Tuning a helical minibinder against a Smr/MutS family protein

The target is a Smr/MutS family protein from an unclassified Acidisphaera, possibly just one domain of it: PPTHPPPQPRPTATTTTKPAKPRPFASPLAVGTQPGGIDKATWHRFRSGKLATARSLDLHGMTAQRAFQALLSFLRTAHADQVRCVEVVTGRGSGETGGVIRREFPHWLNLPEIRPLILGATHPHALNTGSVRLILRRIR

The starting design is a 74-residue minibinder: NMIKRIIRKILRRIIRFLKRIMYGYMARLDELYDQADEEPSDEIYDKMDEIEPIQEFRGAIVEYQEDLIEELSQ

Predicted structure:
């Protein structure tokens, strides 16, 4: 289980003024990092591309608002249909909105509307950051 | 402007160097993926776990530098 978040910065002094309510402990998703809840064999098959992507969504060229809504609808539908793996093309960045989507995408994966649908995320390889593969959480 | 052009040239050299290092580790990862596909083991997975996070971090650095080059190009 993901009971150990990444190492936190060492406290350097007694600090009594933290944000009023820290969020409940959650395992933030980082693209390319094995999250809790996936075994090593499944993670590495996913990372290596051995788990086929059944659906693909292309967000390039959309405004950030449209891209987010399209992503949410796409993920909800794929999750409801019990799709295991999907690919999302964000683009590398040309024009005004392409780079914005790519840079915002990891944050979007951690929003409450999306995070519960996702088991893990990776780029096809470390030099292809304009696409993200997602392995979706199973419906029971 | 000339300063921006010089900075872009320096960044492109750094990116090229980083990519050369990354290609070597990508080849190593491909070998490990093939080995795991034939005969999985915790040892092979541990070797992947040593390399994969570093490659992701290097990729993020390359991405940042490429974004900066584009900003300097207007």
């Amino acid at each position: 289980p993901p009971t150990h978040p990444p190492p936190q910065p060492r406290p350097t002094a007694t600090t009594t003024t933290k944000p009023a309510k820290p969020r409940p402990f959650a395992s933030p998703l980082a693209v390319g990092t094995q999250p809790g809840g996936i075994d090593k064999a499944t993670w590495h098959r996913f990372r290596s591309g051995k788990l086929a992507t059944a659906r693909s969504l292309d967000l390039h060229g959309m405004t950030a608002q449209r891209a987010f809504q399209a992503l949410l609808s796409f993920l909800r539908t794929a999750h409801a249909d019990q799709v295991r793996c999907v690919e999302v093309v964000t683009g590398r960045g040309s024009g005004e909105t392409g780079g914005v989507i790519r840079r915002e995408f990891p944050h979007w994966l951690n929003l409450p509307e999306i995070r519960p649908l996702i088991l893990g995320a990776t780029h096809p390889h470390a030099l292809n950051t304009g696409s993200v593969r997602l392995i979706l959480r199973r419906i029971r | 402007n000339m300063i921006k052009r010089i900075i872009r040239k320096i960044l492109r050299r750094i990116i090229r160097f980083l990519k050369r290092i990354m290609y070597g580790y990508m080849a190593r990862l491909d070998e490990l993926y093939d080995q795991a596909d034939e005969e999985p083991s915790d040892e092979i997975y541990d070797k992947m776990d040593e390399i994969e996070p570093i490659q992701e971090f290097r990729g993020a650095i390359v991405e940042y530098q490429e974004d900066l080059i584009e900003e300097l190009s207007q």

The site is rich in positive charge. In one area, target Lys40, His44, Arg45, Arg47 and Ser48 lie in helical structure, with Lys50 on a loop beside them. Target Arg92, Arg102 and Arg103 face acidic residues on the binder's second helix, while a target loop carrying His125, Ala126 and Leu127 rests against its first.

Every structure and effect on binding here is a model's estimate, presumably sensible but never measured. Each candidate makes two swaps in the incumbent, the best binder so far.

What happens with methionine 22 to valine and tyrosine 33 to glutamate? On the binder's first helix, Met22 rests against target Ala126 and Leu127, and Tyr33 against target Ser48. Predicted affinity falls sharply, and no reliable complex emerges. Both swaps shrink a side chain, so lost packing may contribute.

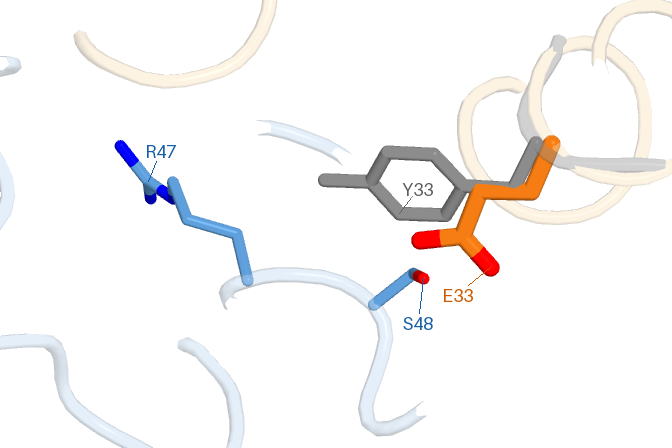
Tyrosine 33 to glutamate, with the old side chain gray, the new one orange, and target Arg47 and Ser48 blue. Here and below, any dashes link polar atoms that lie close in one sampled model; the description keeps to bonds found in a majority of the models.

How about methionine 48 to leucine with glutamate 56 to phenylalanine? On the second helix, Met48 touches target His44, while Glu56 touches target Gly32 and forms a salt bridge with Arg47. The pair is predicted to be very damaging, leaving the binder's placement uncertain. One likely cost is that phenylalanine cannot balance the arginine's charge.

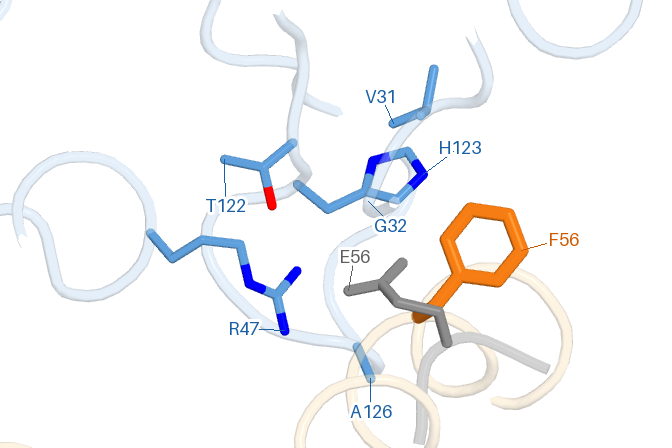
Glutamate 56 to phenylalanine, overlaid on the earlier pose near target Gly32 and Arg47.

What of tyrosine 33 to glutamine with glutamate 52 to phenylalanine? Binder Tyr33 leans on target Ser48, and Glu52, on the second helix, hydrogen-bonds to target His44 and pairs with Arg47. Predicted affinity rises greatly, and this becomes the incumbent.

Gln33 hydrogen-bonds to target Ser48 and fits against Arg45 and Lys50, while Phe52 lies against target Arg47. Binder Asp34 gains a salt bridge to target Lys50, and Asp42 takes over from Asp46 and Asp49 as the partner of target Lys40. An amide plausibly suits this polar patch, and aromatic rings often sit well against arginine, but neither swap can be credited alone.

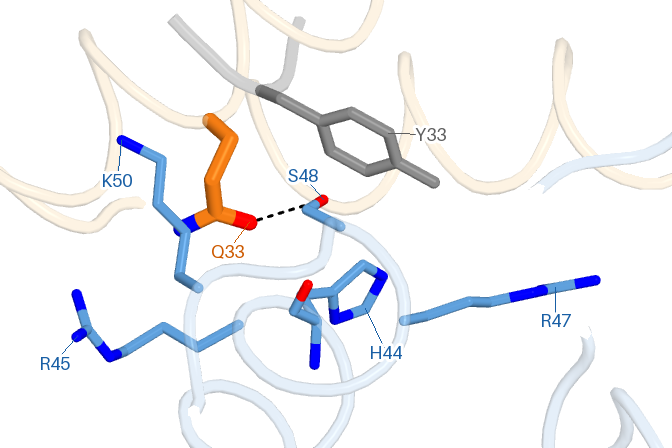
Tyrosine 33 to glutamine, with target Arg45, Ser48 and Lys50.

How do methionine 26 to leucine and glutamine 55 to serine fare? Binder Met26 lies against target His125 and Leu127, while Gln55 only grazes target Ala126. Predicted affinity falls steeply. Leu26 hardly reaches the loop, Ser55 remains marginal, and binder Glu63 loses its salt bridge to target Arg102. Branched leucine may lack the reach of methionine.

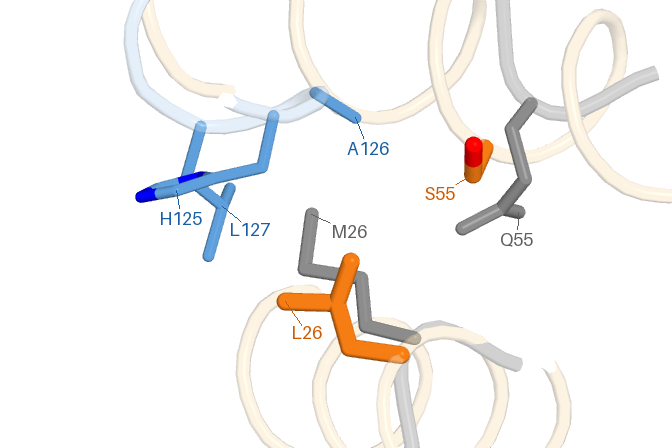
Methionine 26 to leucine and glutamine 55 to serine, beside target His125, Ala126 and Leu127.

What follows from tyrosine 23 to valine and glutamine 33 to methionine? Binder Tyr23 touches target Leu127, and Gln33 hydrogen-bonds to target Ser48. This candidate is predicted to be severely damaging and has no dependable pose. Valine offers less packing surface and methionine lacks the amide, and either could matter.

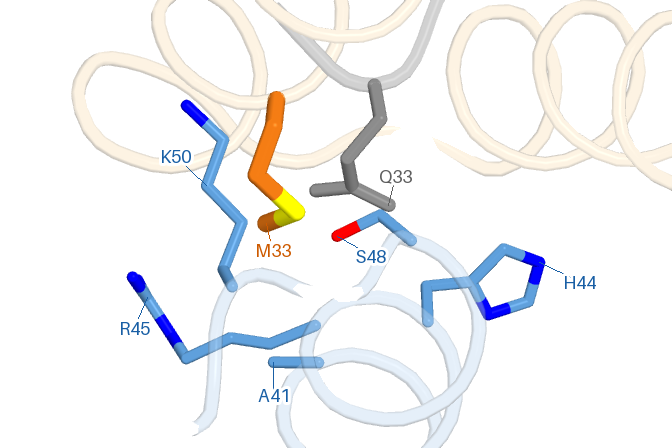
Glutamine 33 to methionine, near target Arg45, Ser48 and Lys50.

And aspartate 34 to leucine with glutamate 70 to lysine? Binder Asp34 pairs with target Lys50, while Glu70, late in the second helix, brushes target Ser94 and Gly95. The result is a large fall in predicted affinity. Neither new residue keeps a stable contact, and binder Asp37 also loses target Lys50. Making the binder less negative probably sits poorly with so basic a site.

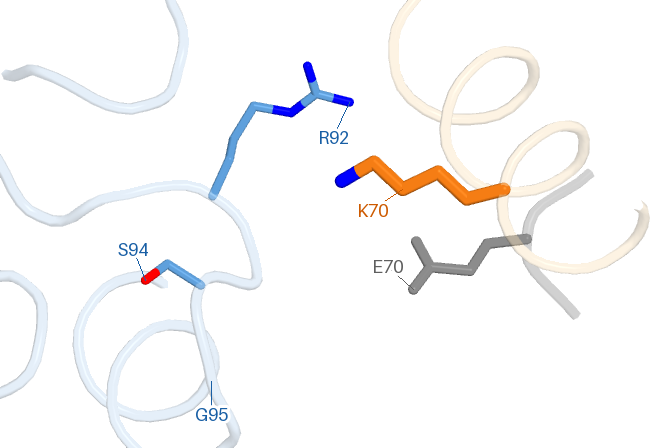
Glutamate 70 to lysine, near target Arg92, Ser94 and Gly95.

What do glutamine 33 to aspartate and aspartate 67 to asparagine do? Binder Gln33 sits among target Arg45, Ser48 and Lys50, and in this incumbent Asp67 pairs with target Arg92. Predicted affinity falls a long way, with no trustworthy arrangement of the chains. Aspartate may be too short to stand in for glutamine, and asparagine gives up a charge.

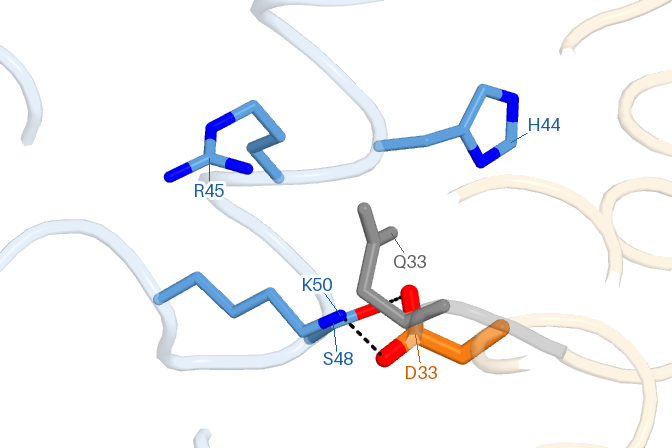
Glutamine 33 to aspartate, beside target Arg45, Ser48 and Lys50.

How does glutamine 33 to histidine go with glutamate 66 to alanine? Binder Gln33 bonds to target Ser48, and Glu66 forms a salt bridge with target Arg92. The combination is predicted to be highly damaging, and its geometry is unresolved. Alanine cannot make that bridge, and a rigid ring may place its polar atoms less conveniently than glutamine does.

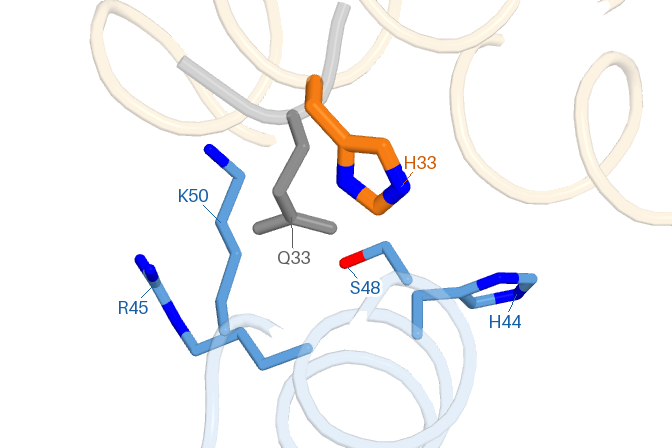
Glutamine 33 to histidine, with target His44, Arg45, Ser48 and Lys50.

What about methionine 26 to leucine with aspartate 49 to leucine? Binder Met26 touches target His125 and Leu127, and Asp49 hydrogen-bonds to target His44. Predicted affinity falls heavily, and the binder finds no convincing position. Leucine's side chain cannot hydrogen-bond, though losing Met26 could also be responsible.

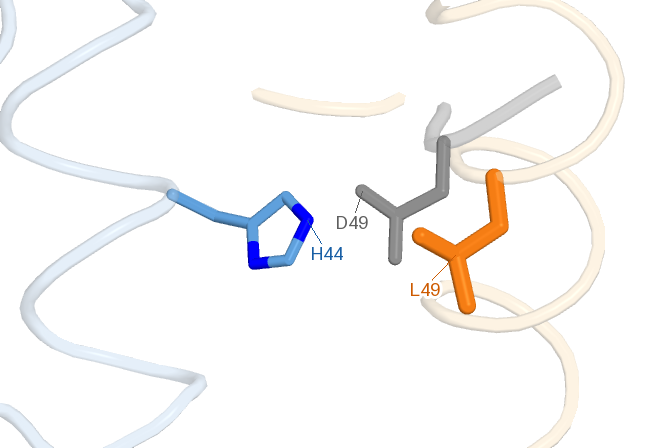
Aspartate 49 to leucine, overlaid on the earlier pose beside target His44.

Where do glutamate 56 to phenylalanine and glutamate 63 to lysine lead? These binder acids pair with target Arg47 and Arg102, respectively. Replacing them is predicted to be very damaging, and no reliable complex results. Both charge pairings become impossible, and the lysine probably repels the nearby arginines.

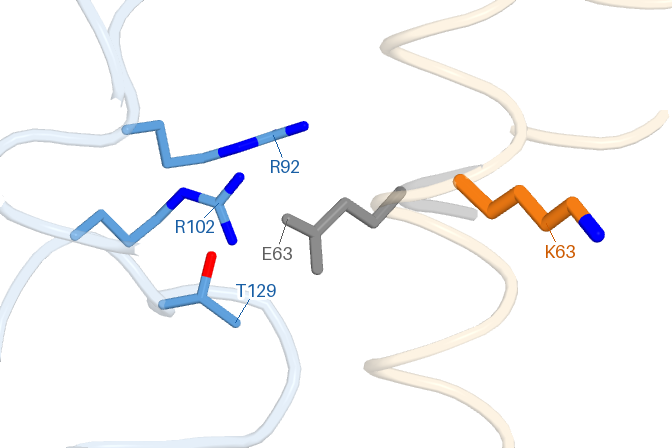
Glutamate 63 to lysine, overlaid on the earlier pose near target Arg92, Arg102 and Thr129.

What comes of phenylalanine 52 to isoleucine and glutamate 63 to glutamine? Binder Phe52 rests on target Arg47, and Glu63 pairs with target Arg102. Predicted affinity falls. Ile52 still touches target Arg47, while Gln63 touches target Arg102 and hydrogen-bonds to Thr129. With contact preserved, the cost may lie in the missing ring, the missing charge or both.

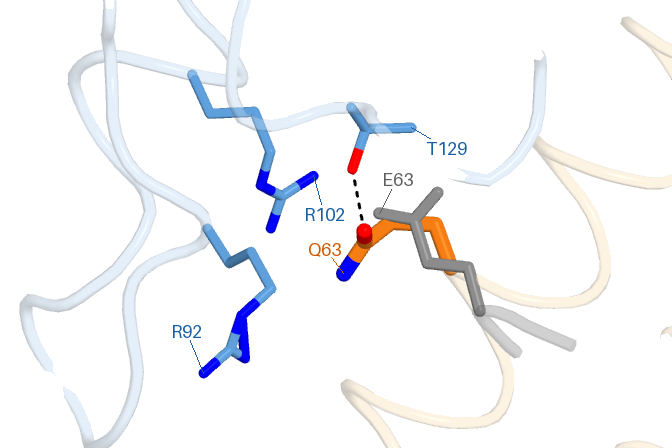
Glutamate 63 to glutamine, with target Arg92, Arg102 and Thr129.

How do glutamine 33 to phenylalanine and phenylalanine 52 to arginine compare with the incumbent? The old residues bond to target Ser48 and lie against target Arg47, respectively. Predicted affinity falls drastically, and the pose is uncertain. Likely liabilities are the lost amide and one arginine facing another.

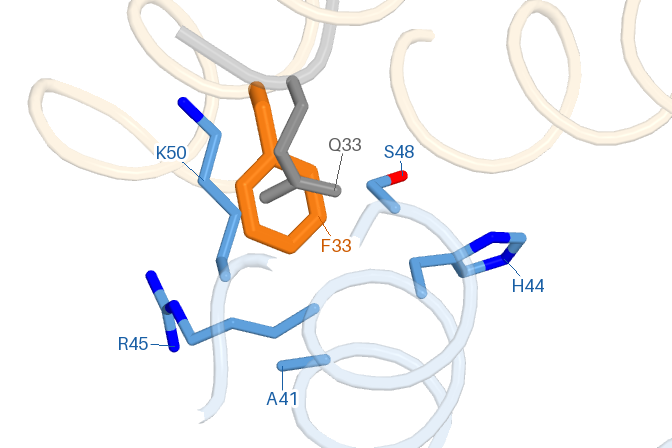
Glutamine 33 to phenylalanine, near target Arg45, Ser48 and Lys50.

What is the effect of aspartate 37 to glutamate with glycine 59 to lysine? Binder Asp37 bridges to target Arg45 and Lys50, and Gly59 skims target Ala126. The pair is predicted to be severely damaging, with no clear placement. Glutamate keeps the charge, so crowding or repulsion from the lysine is a reasonable suspect, although the longer acid could also fit poorly.

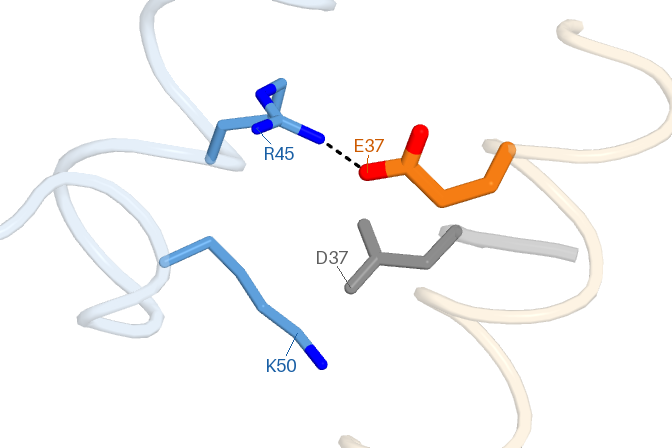
Aspartate 37 to glutamate, beside target Arg45 and Lys50.

What about glutamate 56 to aspartate with glutamine 65 to phenylalanine? Binder Glu56 pairs with target Arg47, while Gln65, on the same helix, has no lasting target contact. This candidate is predicted to be advantageous and becomes the incumbent.

Asp56 keeps the salt bridge, and Phe65 makes no stable contact with the target. Farther along, binder Glu63 settles against target Thr129, and Asp67 gains a bridge to target Arg103. The shorter acid may let the helix seat differently, but the swapped residues' own contacts do not explain the gain.

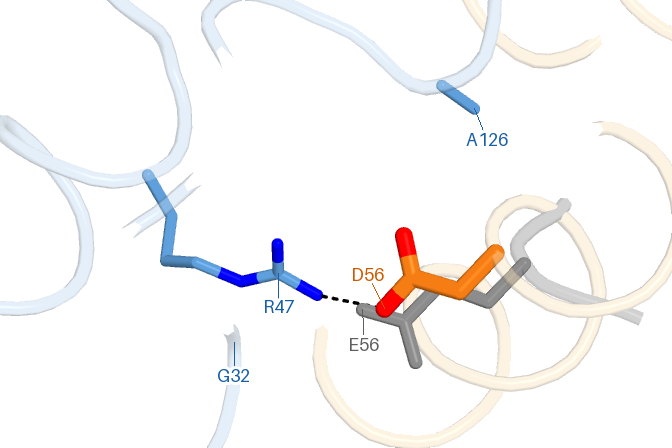
Glutamate 56 to aspartate, with target Gly32, Arg47 and Ala126.

How does methionine 22 to valine fare alongside aspartate 56 to glutamate? Binder Met22 touches target Ala126 and Leu127, and Asp56 pairs with target Arg47. Predicted affinity falls. Glu56 keeps the bridge, but Val22 reaches only target Leu127, and binder Asp67 loses target Arg102 and Arg103. Thinner packing or a shifted second helix could be the cause.

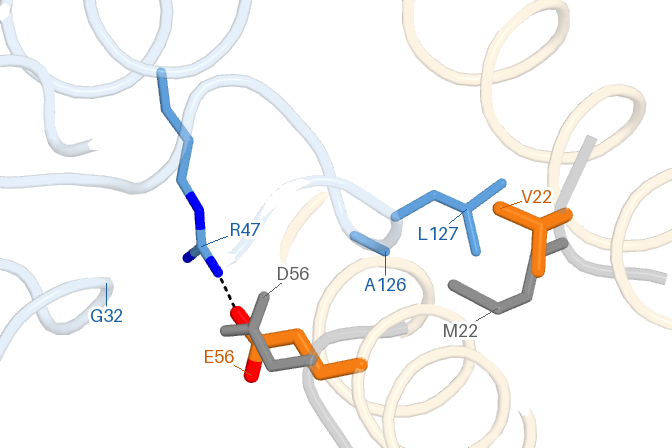
Aspartate 56 to glutamate and methionine 22 to valine, near target Arg47, Ala126 and Leu127.

What happens with glutamine 55 to serine and aspartate 56 to glutamate? Binder Gln55 grazes target Ala126, and Asp56 pairs with target Arg47. Predicted affinity falls sharply. Ser55 stays peripheral, Glu56 makes only glancing contacts with no salt bridge, and binder Asp67 loses target Arg103. Glutamate makes that bridge in other designs, so its length alone is unlikely to be the explanation.

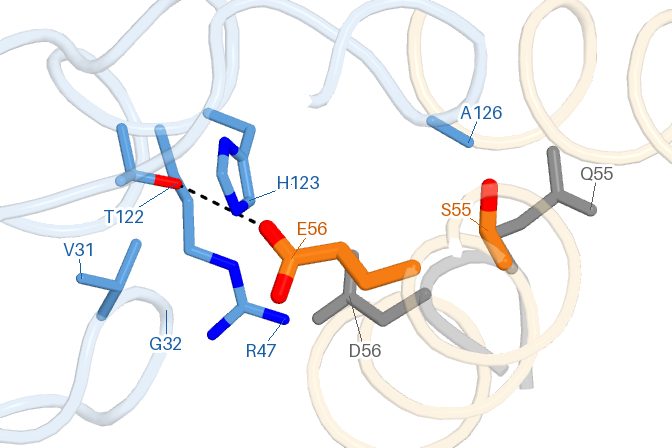
Aspartate 56 to glutamate and glutamine 55 to serine, with target Gly32, Arg47, His123 and Ala126.

The best design carries Gln33, Phe52, Asp56 and Phe65, with a confidently modelled interface and predicted affinity far above the start: NMIKRIIRKILRRIIRFLKRIMYGYMARLDELQDQADEEPSDEIYDKMDEIFPIQDFRGAIVEYFEDLIEELSQ

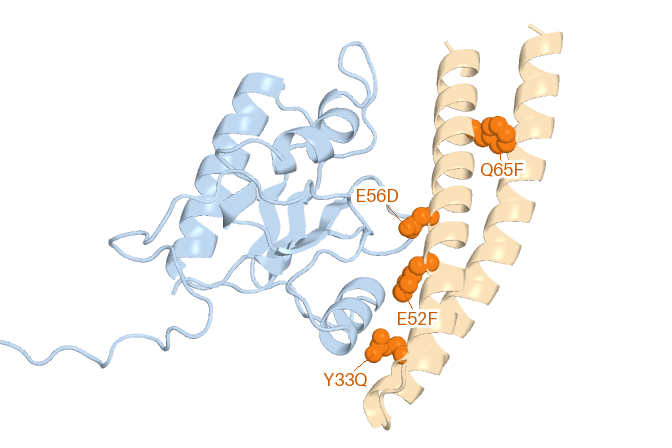
The whole final complex, with the target pale blue, the binder pale orange and side chains that differ from the start as orange spheres.

The predictions favor a binder that meets this target's positive charges with acids. Binder Asp34 and Asp37 serve the patch around target Arg45 and Lys50, Asp42 meets target Lys40, and Asp56 meets target Arg47. Binder Glu63, Glu66 and Asp67 cover target Arg92, Arg102 and Arg103.

Among those acids, the preferred binder has glutamine at 33, hydrogen-bonding to target Ser48 and the backbone of Arg45, and an aromatic ring at 52 against target Arg47. Binder Tyr45, Met48 and Asp49 surround target His44, while the long side chains of Met22, Tyr23 and Met26 cover the target loop from His125 to Leu127.

Because the swaps come in pairs, these preferences remain inferences. Taken together, the predictions argue against removing interface acids, adding positive charge to the second helix, shortening the side chains on that target loop, or replacing binder Gln33. Even lightly engaged Gln55 deserves caution, since both candidates with serine there fall far in predicted affinity.